Minibinder variants against a DUF2934 domain-containing protein

The target is a DUF2934 domain-containing protein from an Acidobacteriota bacterium, with this sequence: MVGKPRHRRRNMDILTTIPVRLNGPDSIAPLLENVRQRIARRAYENFIERGAVYGHDLDNWLDAEREFIIKPFAETHTEGKDVFVEVILPKIELTNVAVHVAPRQFVISSDPDEDGLQLCQVIDLPVEISLASVDAEKLDKAIYISAGVASHE

The starting binder has 66 residues and three helices: MRGLSREEAREVGERAWARAERMGLPPYDQYYFVMRELHDAALRRGLISPDEKRAVLRRLEAFRDR

Structure prediction before any mutation:
């Protein structure tokens, strides 16, 4: 067999990743506020469309959230001084997927589509991370995020 | 189940939304404010009881504080 160096075959177009846009922590509050405003307005419209039937106000909110918001499966684990998150995206077309990064949190977002459907998932982290160390890449229908644990000393 | 007509509910609701937005409330609190106004209108028309209004609003309050 021709000697293959470690990882040599990967550069032959077998695995292609796409960088994912990273946003800073200041982007999170406006994002979540906009998402919640859309849910709030839709919950009110649900009330109207259902004949203004009282008693279901919370249900109308939760139904609106389920209608608009995709919360993909995500799994977090730590290995030594690193945190890893894998996010499994749905098989639908998503526009402007981004990862918003904060010391103990990632938020995964996309733009709403024509039906108002969007990705929005808050992922709490078990430890504080170094924001400068974050890397995020998409391969097929998965986002892979890595970050170093923050050093306080 | 009976409530306000769709037209009256929209009139009350849109006025309440405009007020909540001017108050600068966070989105969930805007929804709470609007639904309270709608329940108040229903209560004034005898479509719900005070206990029914209270029960629904308490559920919204509990979820907000969660």
């Amino acid at each position: 067999m021709v000697g293959k160096p470690r990882h040599r075959r990967r550069n032959m177009d077998i695995l292609t990743t796409i960088p994912v846009r990273l946003n800073g922590p200041d982007s999170i509050a406006p994002l979540l506020e906009n998402v919640r405003q859309r849910i709030a307005r839709r919950a009110y419209e649900n009330f109207i469309e259902r004949g203004a039937v009282y008693g279901h106000d919370l249900d109308n909110w939760l139904d609106a959230e389920r209608e608009f918001i995709i919360k993909p499966f995500a799994e977090t684990h730590t290995e030594g001084k690193d945190v890893f998150v894998e996010v499994i995206l749905p098989k639908i077309e998503l526009t402007n997927v981004a990862v918003h990064v904060a010391p103990r949190q990632f938020v995964i977002s996309s733009d709403p589509d024509e039906d108002g459907l969007q990705l929005c998932q808050v992922i709490d982290l078990p430890v504080e991370i170094s924001l400068a160390s974050v890397d995020a890449e998409k391969l097929d229908k998965a986002i892979y995020i890595s970050a170093g644990v923050a050093s306080h000393e | 189940m009976r409530g306000l007509s769709r037209e009256e509910a929209r009139e009350v609701g849109e006025r309440a939304w405009a007020r909540a937005e001017r108050m600068g409330l966070p989105p969930y609190d805007q929804y709470y404010f609007v639904m309270r106004e709608l329940h108040d209108a229903a209560l004034r028309r005898g479509l719900i009881s005070p206990d029914e209004k209270r029960a629904v609003l308490r559920r919204l309050e509990a979820f907000r504080d969660r």

The site spans target Glu33 to Leu62, covering two helices and the loop between them. All structures and outcomes here are computed and have not been tested experimentally. Each variant is built on the working design, the best so far, and compared with it.

1. Problem: Binder loop residue Ile48 rests against target Tyr54. Evaluate how I48F affects the binder. Solution: It probably matches the working design and is not kept. Phenylalanine also meets target Tyr54, suggesting that either hydrophobic side chain serves.

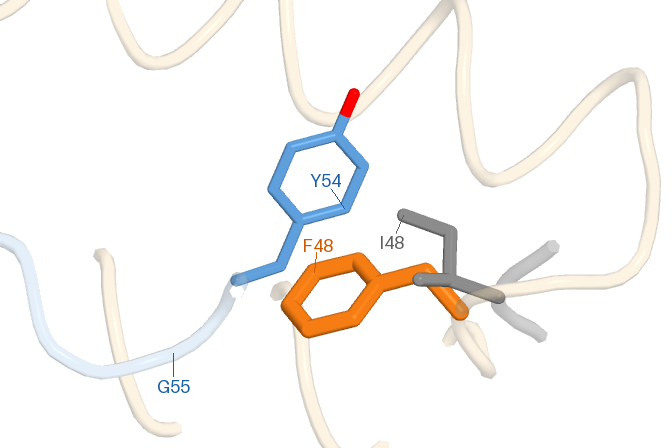
I48F beside target Tyr54 and Gly55, with the old side chain gray, the new one orange and target residues blue. Dashes in these pictures mark polar contacts in a single prediction; a bond that most other predictions lack is treated as absent in the text.

2. Problem: Binder Gly3 and Ile48 lie by target Tyr54, Met35 touches target Phe47 and Asp57, and Leu60 touches target Asp57 and Leu58. State whether G3D+M35R+I48V+L60R is favorable. Solution: Strongly unfavorable, by prediction. No reliable complex emerges. Arginines may disrupt hydrophobic packing, but no mutation is isolated.

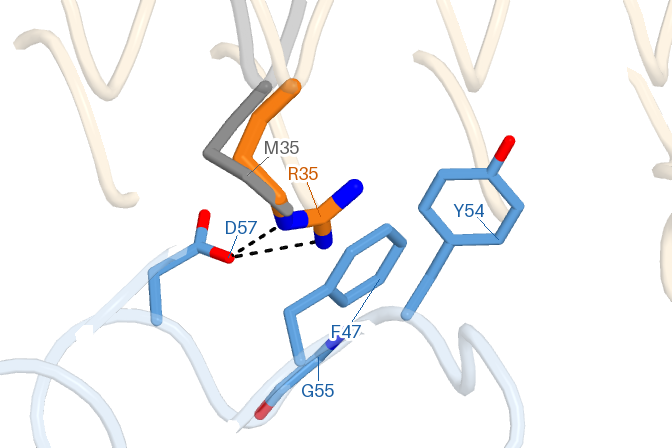
M35R with target Phe47, Tyr54, Gly55 and Asp57.

3. Problem: Binder Tyr31, in helix 2, touches target Ala40, Ala43, Tyr44 and Trp61 and hydrogen-bonds to the target Asp57 backbone. Binder His39 meets target Tyr54, Phe63 meets target Leu58 and Leu62, and Ala18 has no lasting partner. Estimate the effect of A18E+Y31F+H39A+F63R. Solution: It likely impairs binding. Binder Phe31 lacks the hydrogen bond and Arg63 only grazes target Leu62; either loss could contribute.

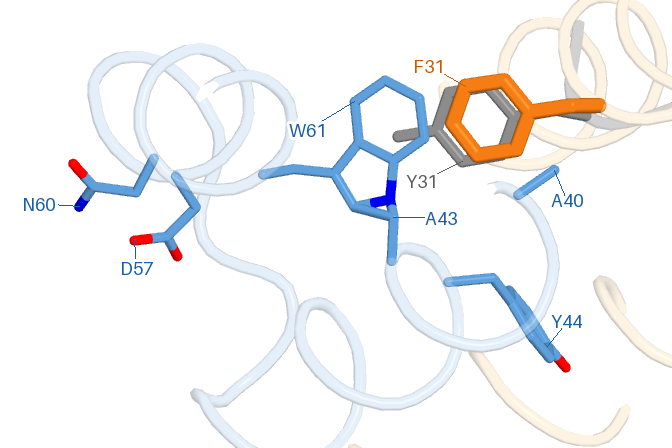
Y31F among target Ala40, Ala43, Tyr44, Asp57 and Trp61.

4. Problem: Binder Arg10 forms a salt bridge with target Glu45, and Ala42 touches target Tyr54. Binder Leu4 brushes the target loop, and Glu21 brushes target Gln37. Would the binder bind better or worse after L4F+R10Y+E21N+A42N? Solution: Much worse, the model predicts, with no dependable placement. Removing the salt bridge is one possible cause among several.

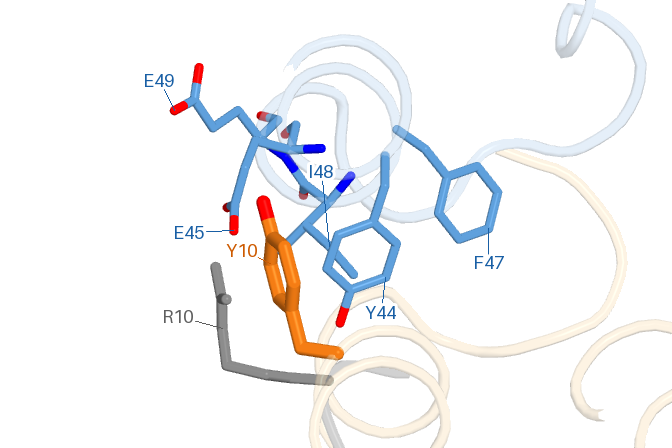
R10Y near target Tyr44 and Glu45, overlaid on the earlier design's pose.

5. Problem: Binder Trp17, in helix 1, lies against target Ala40, Arg41 and Tyr44, while binder Tyr31, Met35 and His39 reach target Trp61, Phe47 and Tyr54, respectively. Evaluate W17D+Y31F+M35V+H39Q. Solution: It probably falls far short of the working design. The binding mode becomes uncertain, plausibly because several central contacts change together.

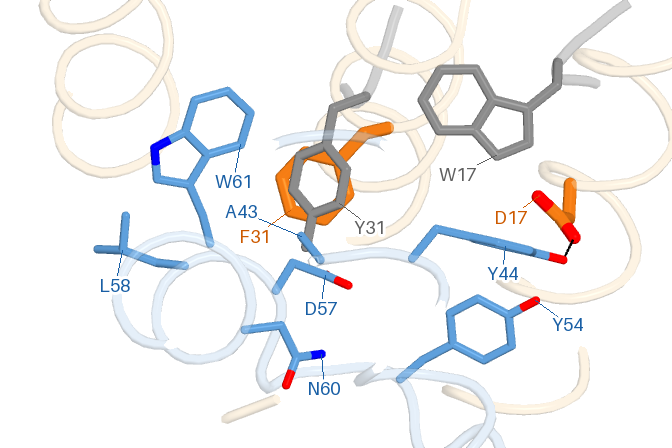
Y31F and W17D, with target Tyr44, Asp57 and Trp61.

6. Problem: Binder Trp17 covers target Ala40, Arg41 and Tyr44. State whether W17E alone is favorable. Solution: It is predicted to be very unfavorable, yielding no trustworthy complex. Glutamate could in principle pair with target Arg41, but apparently cannot replace the broad indole surface.

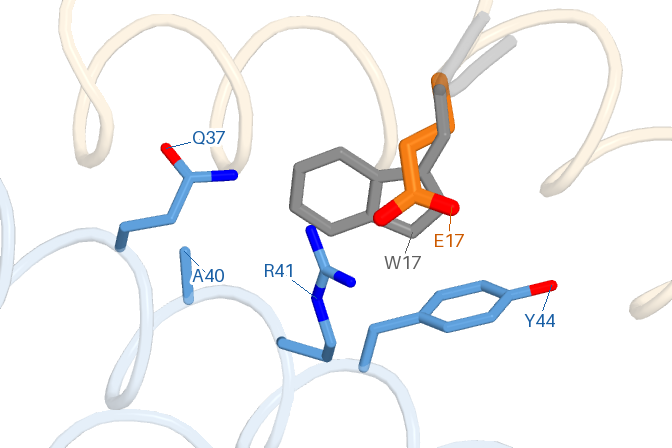
W17E facing target Gln37, Ala40, Arg41 and Tyr44.

7. Problem: Binder Phe63, in helix 3, contacts target Leu58 and Leu62. Estimate what F63V does. Solution: It likely impairs binding. Valine retains target Leu58 but seems too short to reach Leu62.

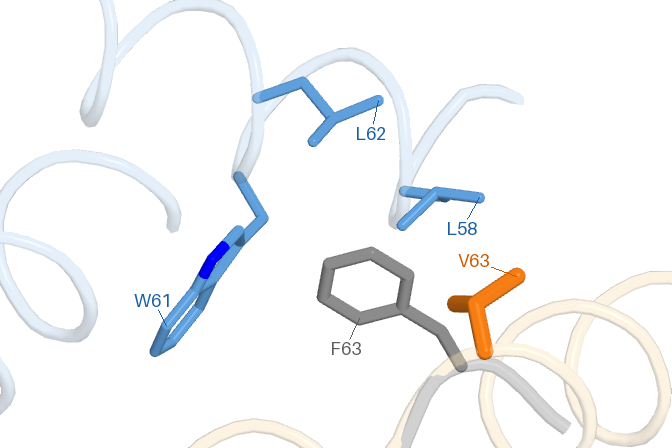
F63V beside target Leu58, Trp61 and Leu62.

8. Problem: Binder Glu14, in helix 1, pairs with target Arg41 and hydrogen-bonds to target Tyr44, close to the like charge of target Glu45. Would the binder bind better or worse after E14F? Solution: Worse, according to the prediction. Phenylalanine only skims target Tyr44, and binder Arg10 loses its salt bridge, although binder Glu21 picks up target Arg41. A large nonpolar ring may suit this charged patch poorly.

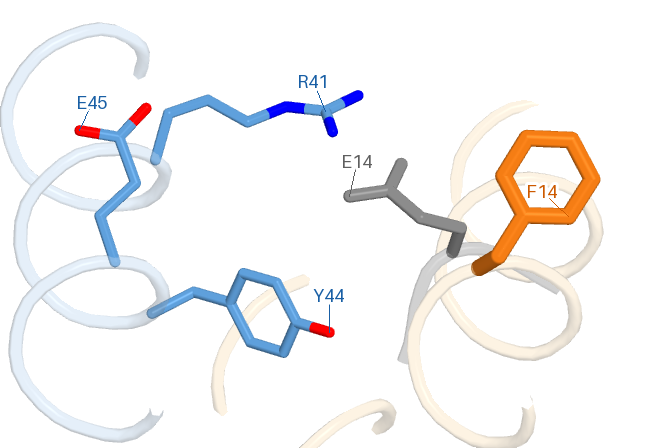
E14F near target Arg41, Tyr44 and Glu45.

9. Problem: Binder Tyr31 sits between the target helices, hydrogen-bonded to the target Asp57 backbone. Evaluate Y31F alone. Solution: It probably underperforms the working design. The ring still touches target Ala43, Asp57 and Trp61, but loses the hydrogen bond and contact with target Ala40 and Tyr44. The hydroxyl likely holds it in place.

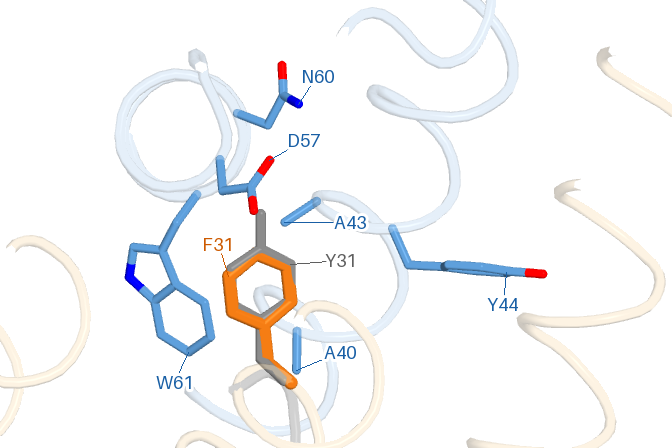
Y31F with target Ala40, Ala43, Tyr44, Asp57 and Trp61.

10. Problem: Binder Arg6, in helix 1, touches target Ile48 and hydrogen-bonds to the backbone of target Ile48 and Glu49. State whether R6E is favorable. Solution: Favorable in the model, so this variant becomes the working design. Glutamate stays against target Ile48 but gives up the hydrogen bonds; the contacts do not explain the gain.

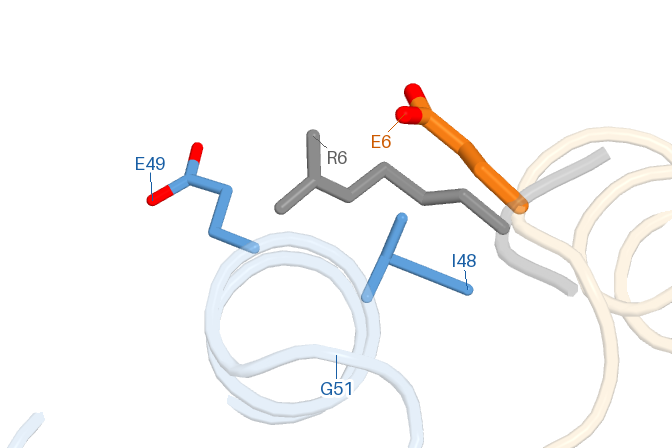
R6E near target Ile48, Glu49 and Gly51.

11. Problem: Binder Arg10 and Glu14 pair with target Glu45 and Arg41, binder Trp17 covers target Ala40, Arg41 and Tyr44, and binder Leu38 meets target Tyr44 and Phe47. Estimate the effect of R10W+E14V+W17L+L38F. Solution: It likely impairs binding severely, leaving no credible placement. Losing tryptophan at 17 may matter, as with W17E, but the charge pairs go too.

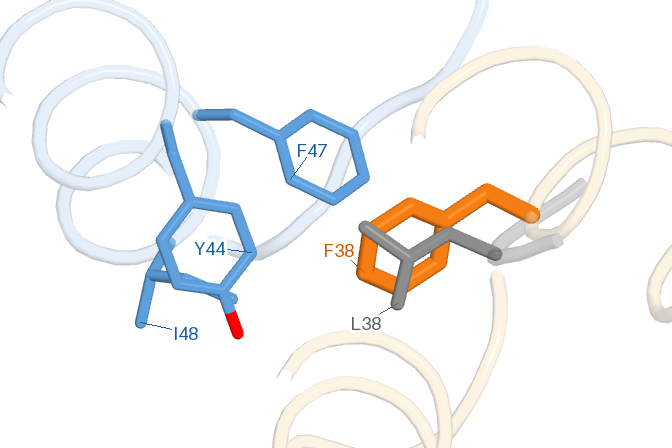
L38F beside target Tyr44, Phe47 and Ile48.

12. Problem: Binder Met35, in helix 2, contacts target Tyr44, Phe47 and Asp57. Would the binder bind better or worse after M35L? Solution: Far worse, by prediction. Leucine keeps target Phe47 and Asp57 but misses Tyr44, and binder Tyr31, Val56 and Leu60 lose some packing. The fit may depend on methionine's flexible, unbranched chain.

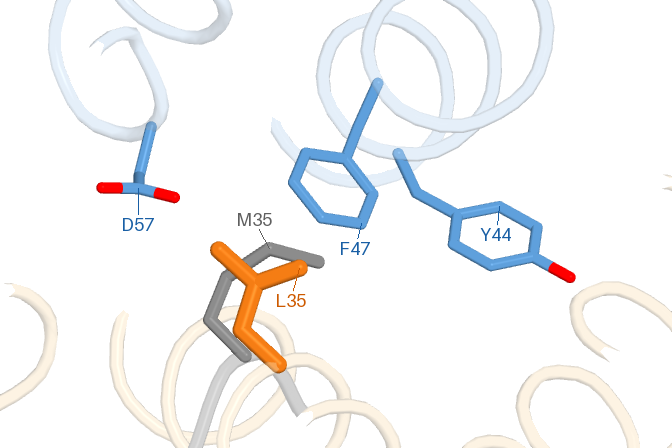
M35L with target Tyr44, Phe47 and Asp57.

13. Problem: Binder Phe63 spans target Leu58 and Leu62. Evaluate F63G. Solution: It probably underperforms the working design. Glycine hardly reaches target Leu58, and new contacts from binder Arg66 to target Leu62 and Glu65 evidently do not compensate. As with valine, lost hydrophobic bulk is the likely reason.

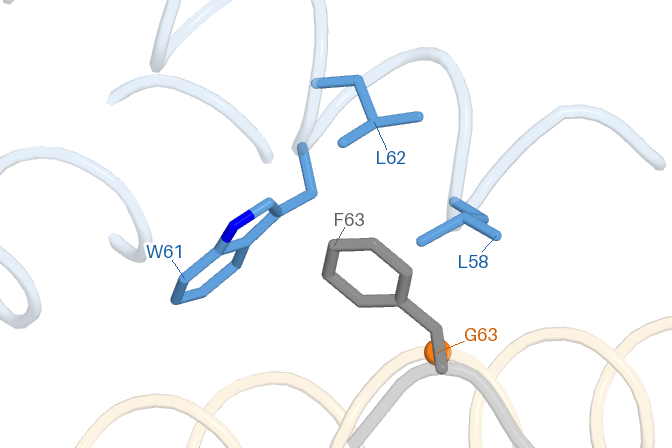
F63G near target Leu58, Trp61 and Leu62.

14. Problem: Binder Glu14 pairs with target Arg41 near target Glu45, and binder Leu38 meets target Tyr44 and Phe47. In the binder loops, Leu47 brushes target Tyr54 and Met1 has no stable partner. State whether M1K+E14D+L38E+L47K is favorable. Solution: It is predicted to be favorable and becomes the working design, retaining R6E. Binder Glu38 keeps the aromatic contacts and adds a hydrogen bond to target Tyr44. Binder Asp14 disengages, perhaps easing repulsion, while Glu21 takes over target Arg41. Neither lysine holds a contact, and no single mutation can be credited.

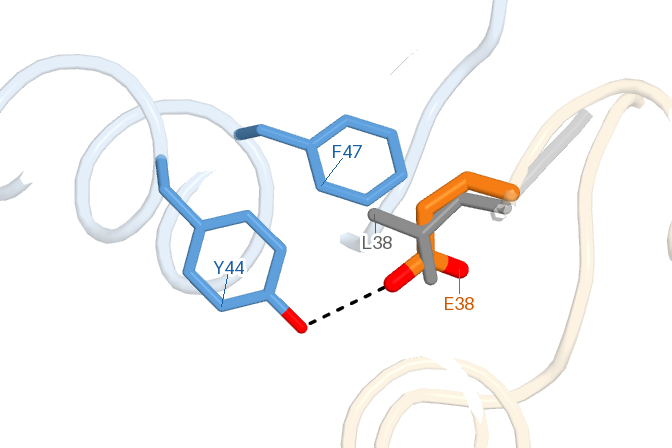
L38E against target Tyr44 and Phe47.

15. Problem: Binder Arg10 pairs with target Glu45, Met35 touches target Phe47 and Asp57, Glu38 hydrogen-bonds to target Tyr44, and Phe63 covers target Leu58 and Leu62. Estimate what R10F+M35F+E38L+F63H does. Solution: It likely impairs binding greatly. Binder Phe35 adds contact with target Tyr44, but that salt bridge and hydrogen bond vanish, and binder His63 misses target Leu62. The losses may add up.

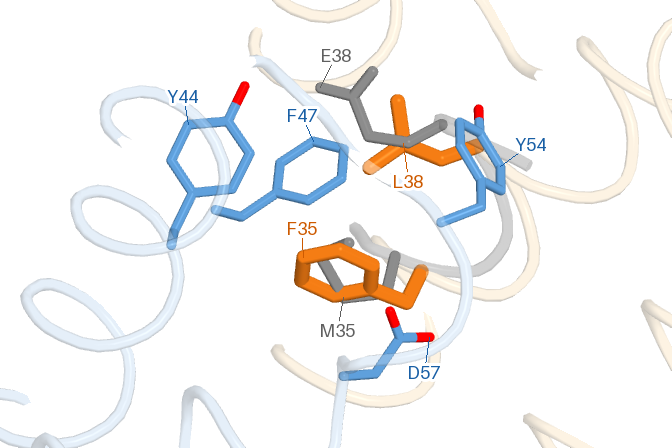
M35F and E38L with target Tyr44, Phe47, Tyr54 and Asp57.

16. Problem: Binder Glu38, in helix 2, touches target Phe47 and hydrogen-bonds to target Tyr44. Would the binder bind better or worse after E38I? Solution: Neither; it is expected to be similar, and Glu38 stays. Isoleucine meets only target Phe47, suggesting that the hydrogen bond is dispensable. Binder Arg10 also loses its salt bridge without evident cost.

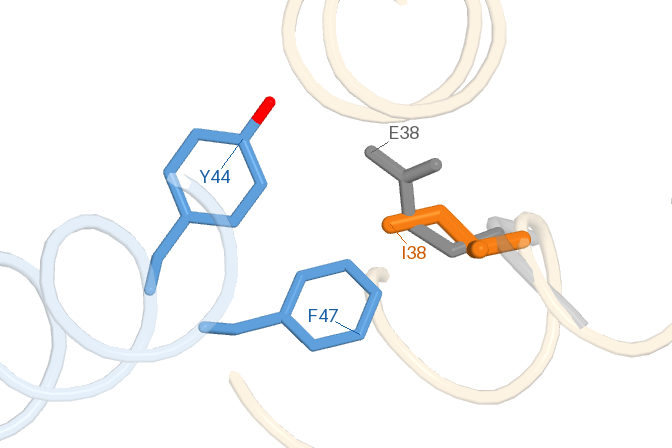
E38I beside target Tyr44 and Phe47.

17. Problem: Binder Glu6 grazes target Ile48, Arg10 pairs with target Glu45, and Tyr31 and Glu38 hydrogen-bond to target Asp57 and Tyr44, respectively. Evaluate E6R+R10L+Y31F+E38L. Solution: It probably trails the working design by a wide margin. Binder Arg6 regains a hydrogen bond to the target Ile48 backbone, but the other positions lose their polar contacts. Undoing R6E and adding Y31F could both contribute, given their individual results.

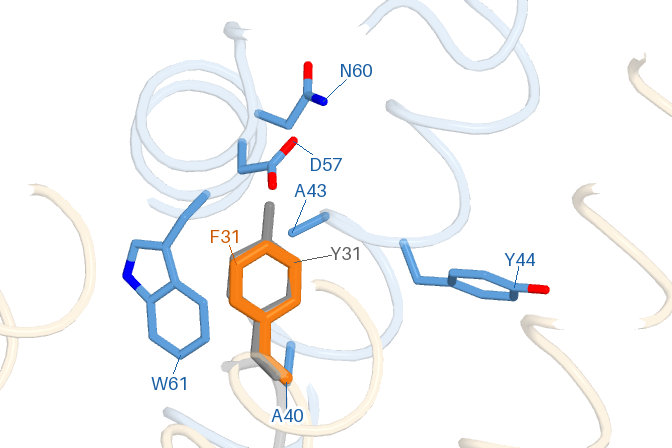
Y31F amid target Ala40, Ala43, Tyr44, Asp57 and Trp61.

18. Problem: Binder Met35 touches target Phe47 and Asp57. In binder helix 3, Glu52 hydrogen-bonds to target Tyr54, Val56 lies against target Tyr54, Gly55 and Asp57, and Arg59 skims target Leu58. State whether M35K+E52M+V56L+R59V is favorable. Solution: Highly unfavorable in the model, which cannot place the binder with confidence. Replacing Met35 is a plausible cause, though it is not isolated here.

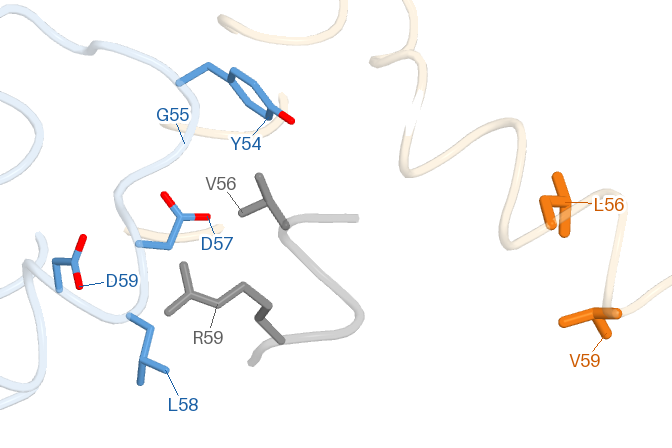
V56L and R59V near target Tyr54, Gly55, Asp57 and Leu58, overlaid on the earlier design's pose.

The best design overall is variant 14, carrying M1K+R6E+E14D+L38E+L47K, with a confidently modelled interface and better predicted binding than the start: KRGLSEEEAREVGDRAWARAERMGLPPYDQYYFVMREEHDAALRRGKISPDEKRAVLRRLEAFRDR

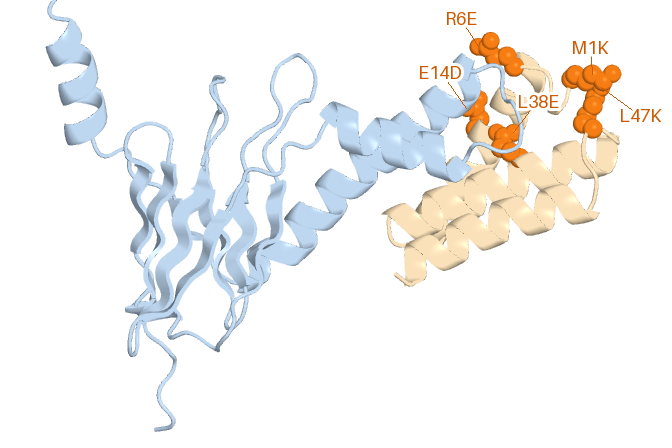
The final complex, with the target pale blue, the binder pale orange and the mutated side chains as orange spheres.

The predictions favor a binder that covers the target's hydrophobic surface with closely fitting side chains. They favor tryptophan at binder position 17 over target Ala40, Arg41 and Tyr44, tyrosine at 31 bonding to the target Asp57 backbone, methionine at 35 against target Phe47, and a large hydrophobic residue such as phenylalanine at 63 across target Leu58 and Leu62.

Other binder positions look more permissive: 38 accepts glutamate or isoleucine, and 48 isoleucine or phenylalanine. Glutamate is preferred to arginine at 6, for unclear reasons. Binder Arg10 and Glu21 complement target Glu45 and Arg41, though neither salt bridge is shown to be essential. The computed results argue against glutamate at 17, phenylalanine at 14, removing the hydroxyl at 31, shrinking 63, and even the conservative-looking leucine at 35.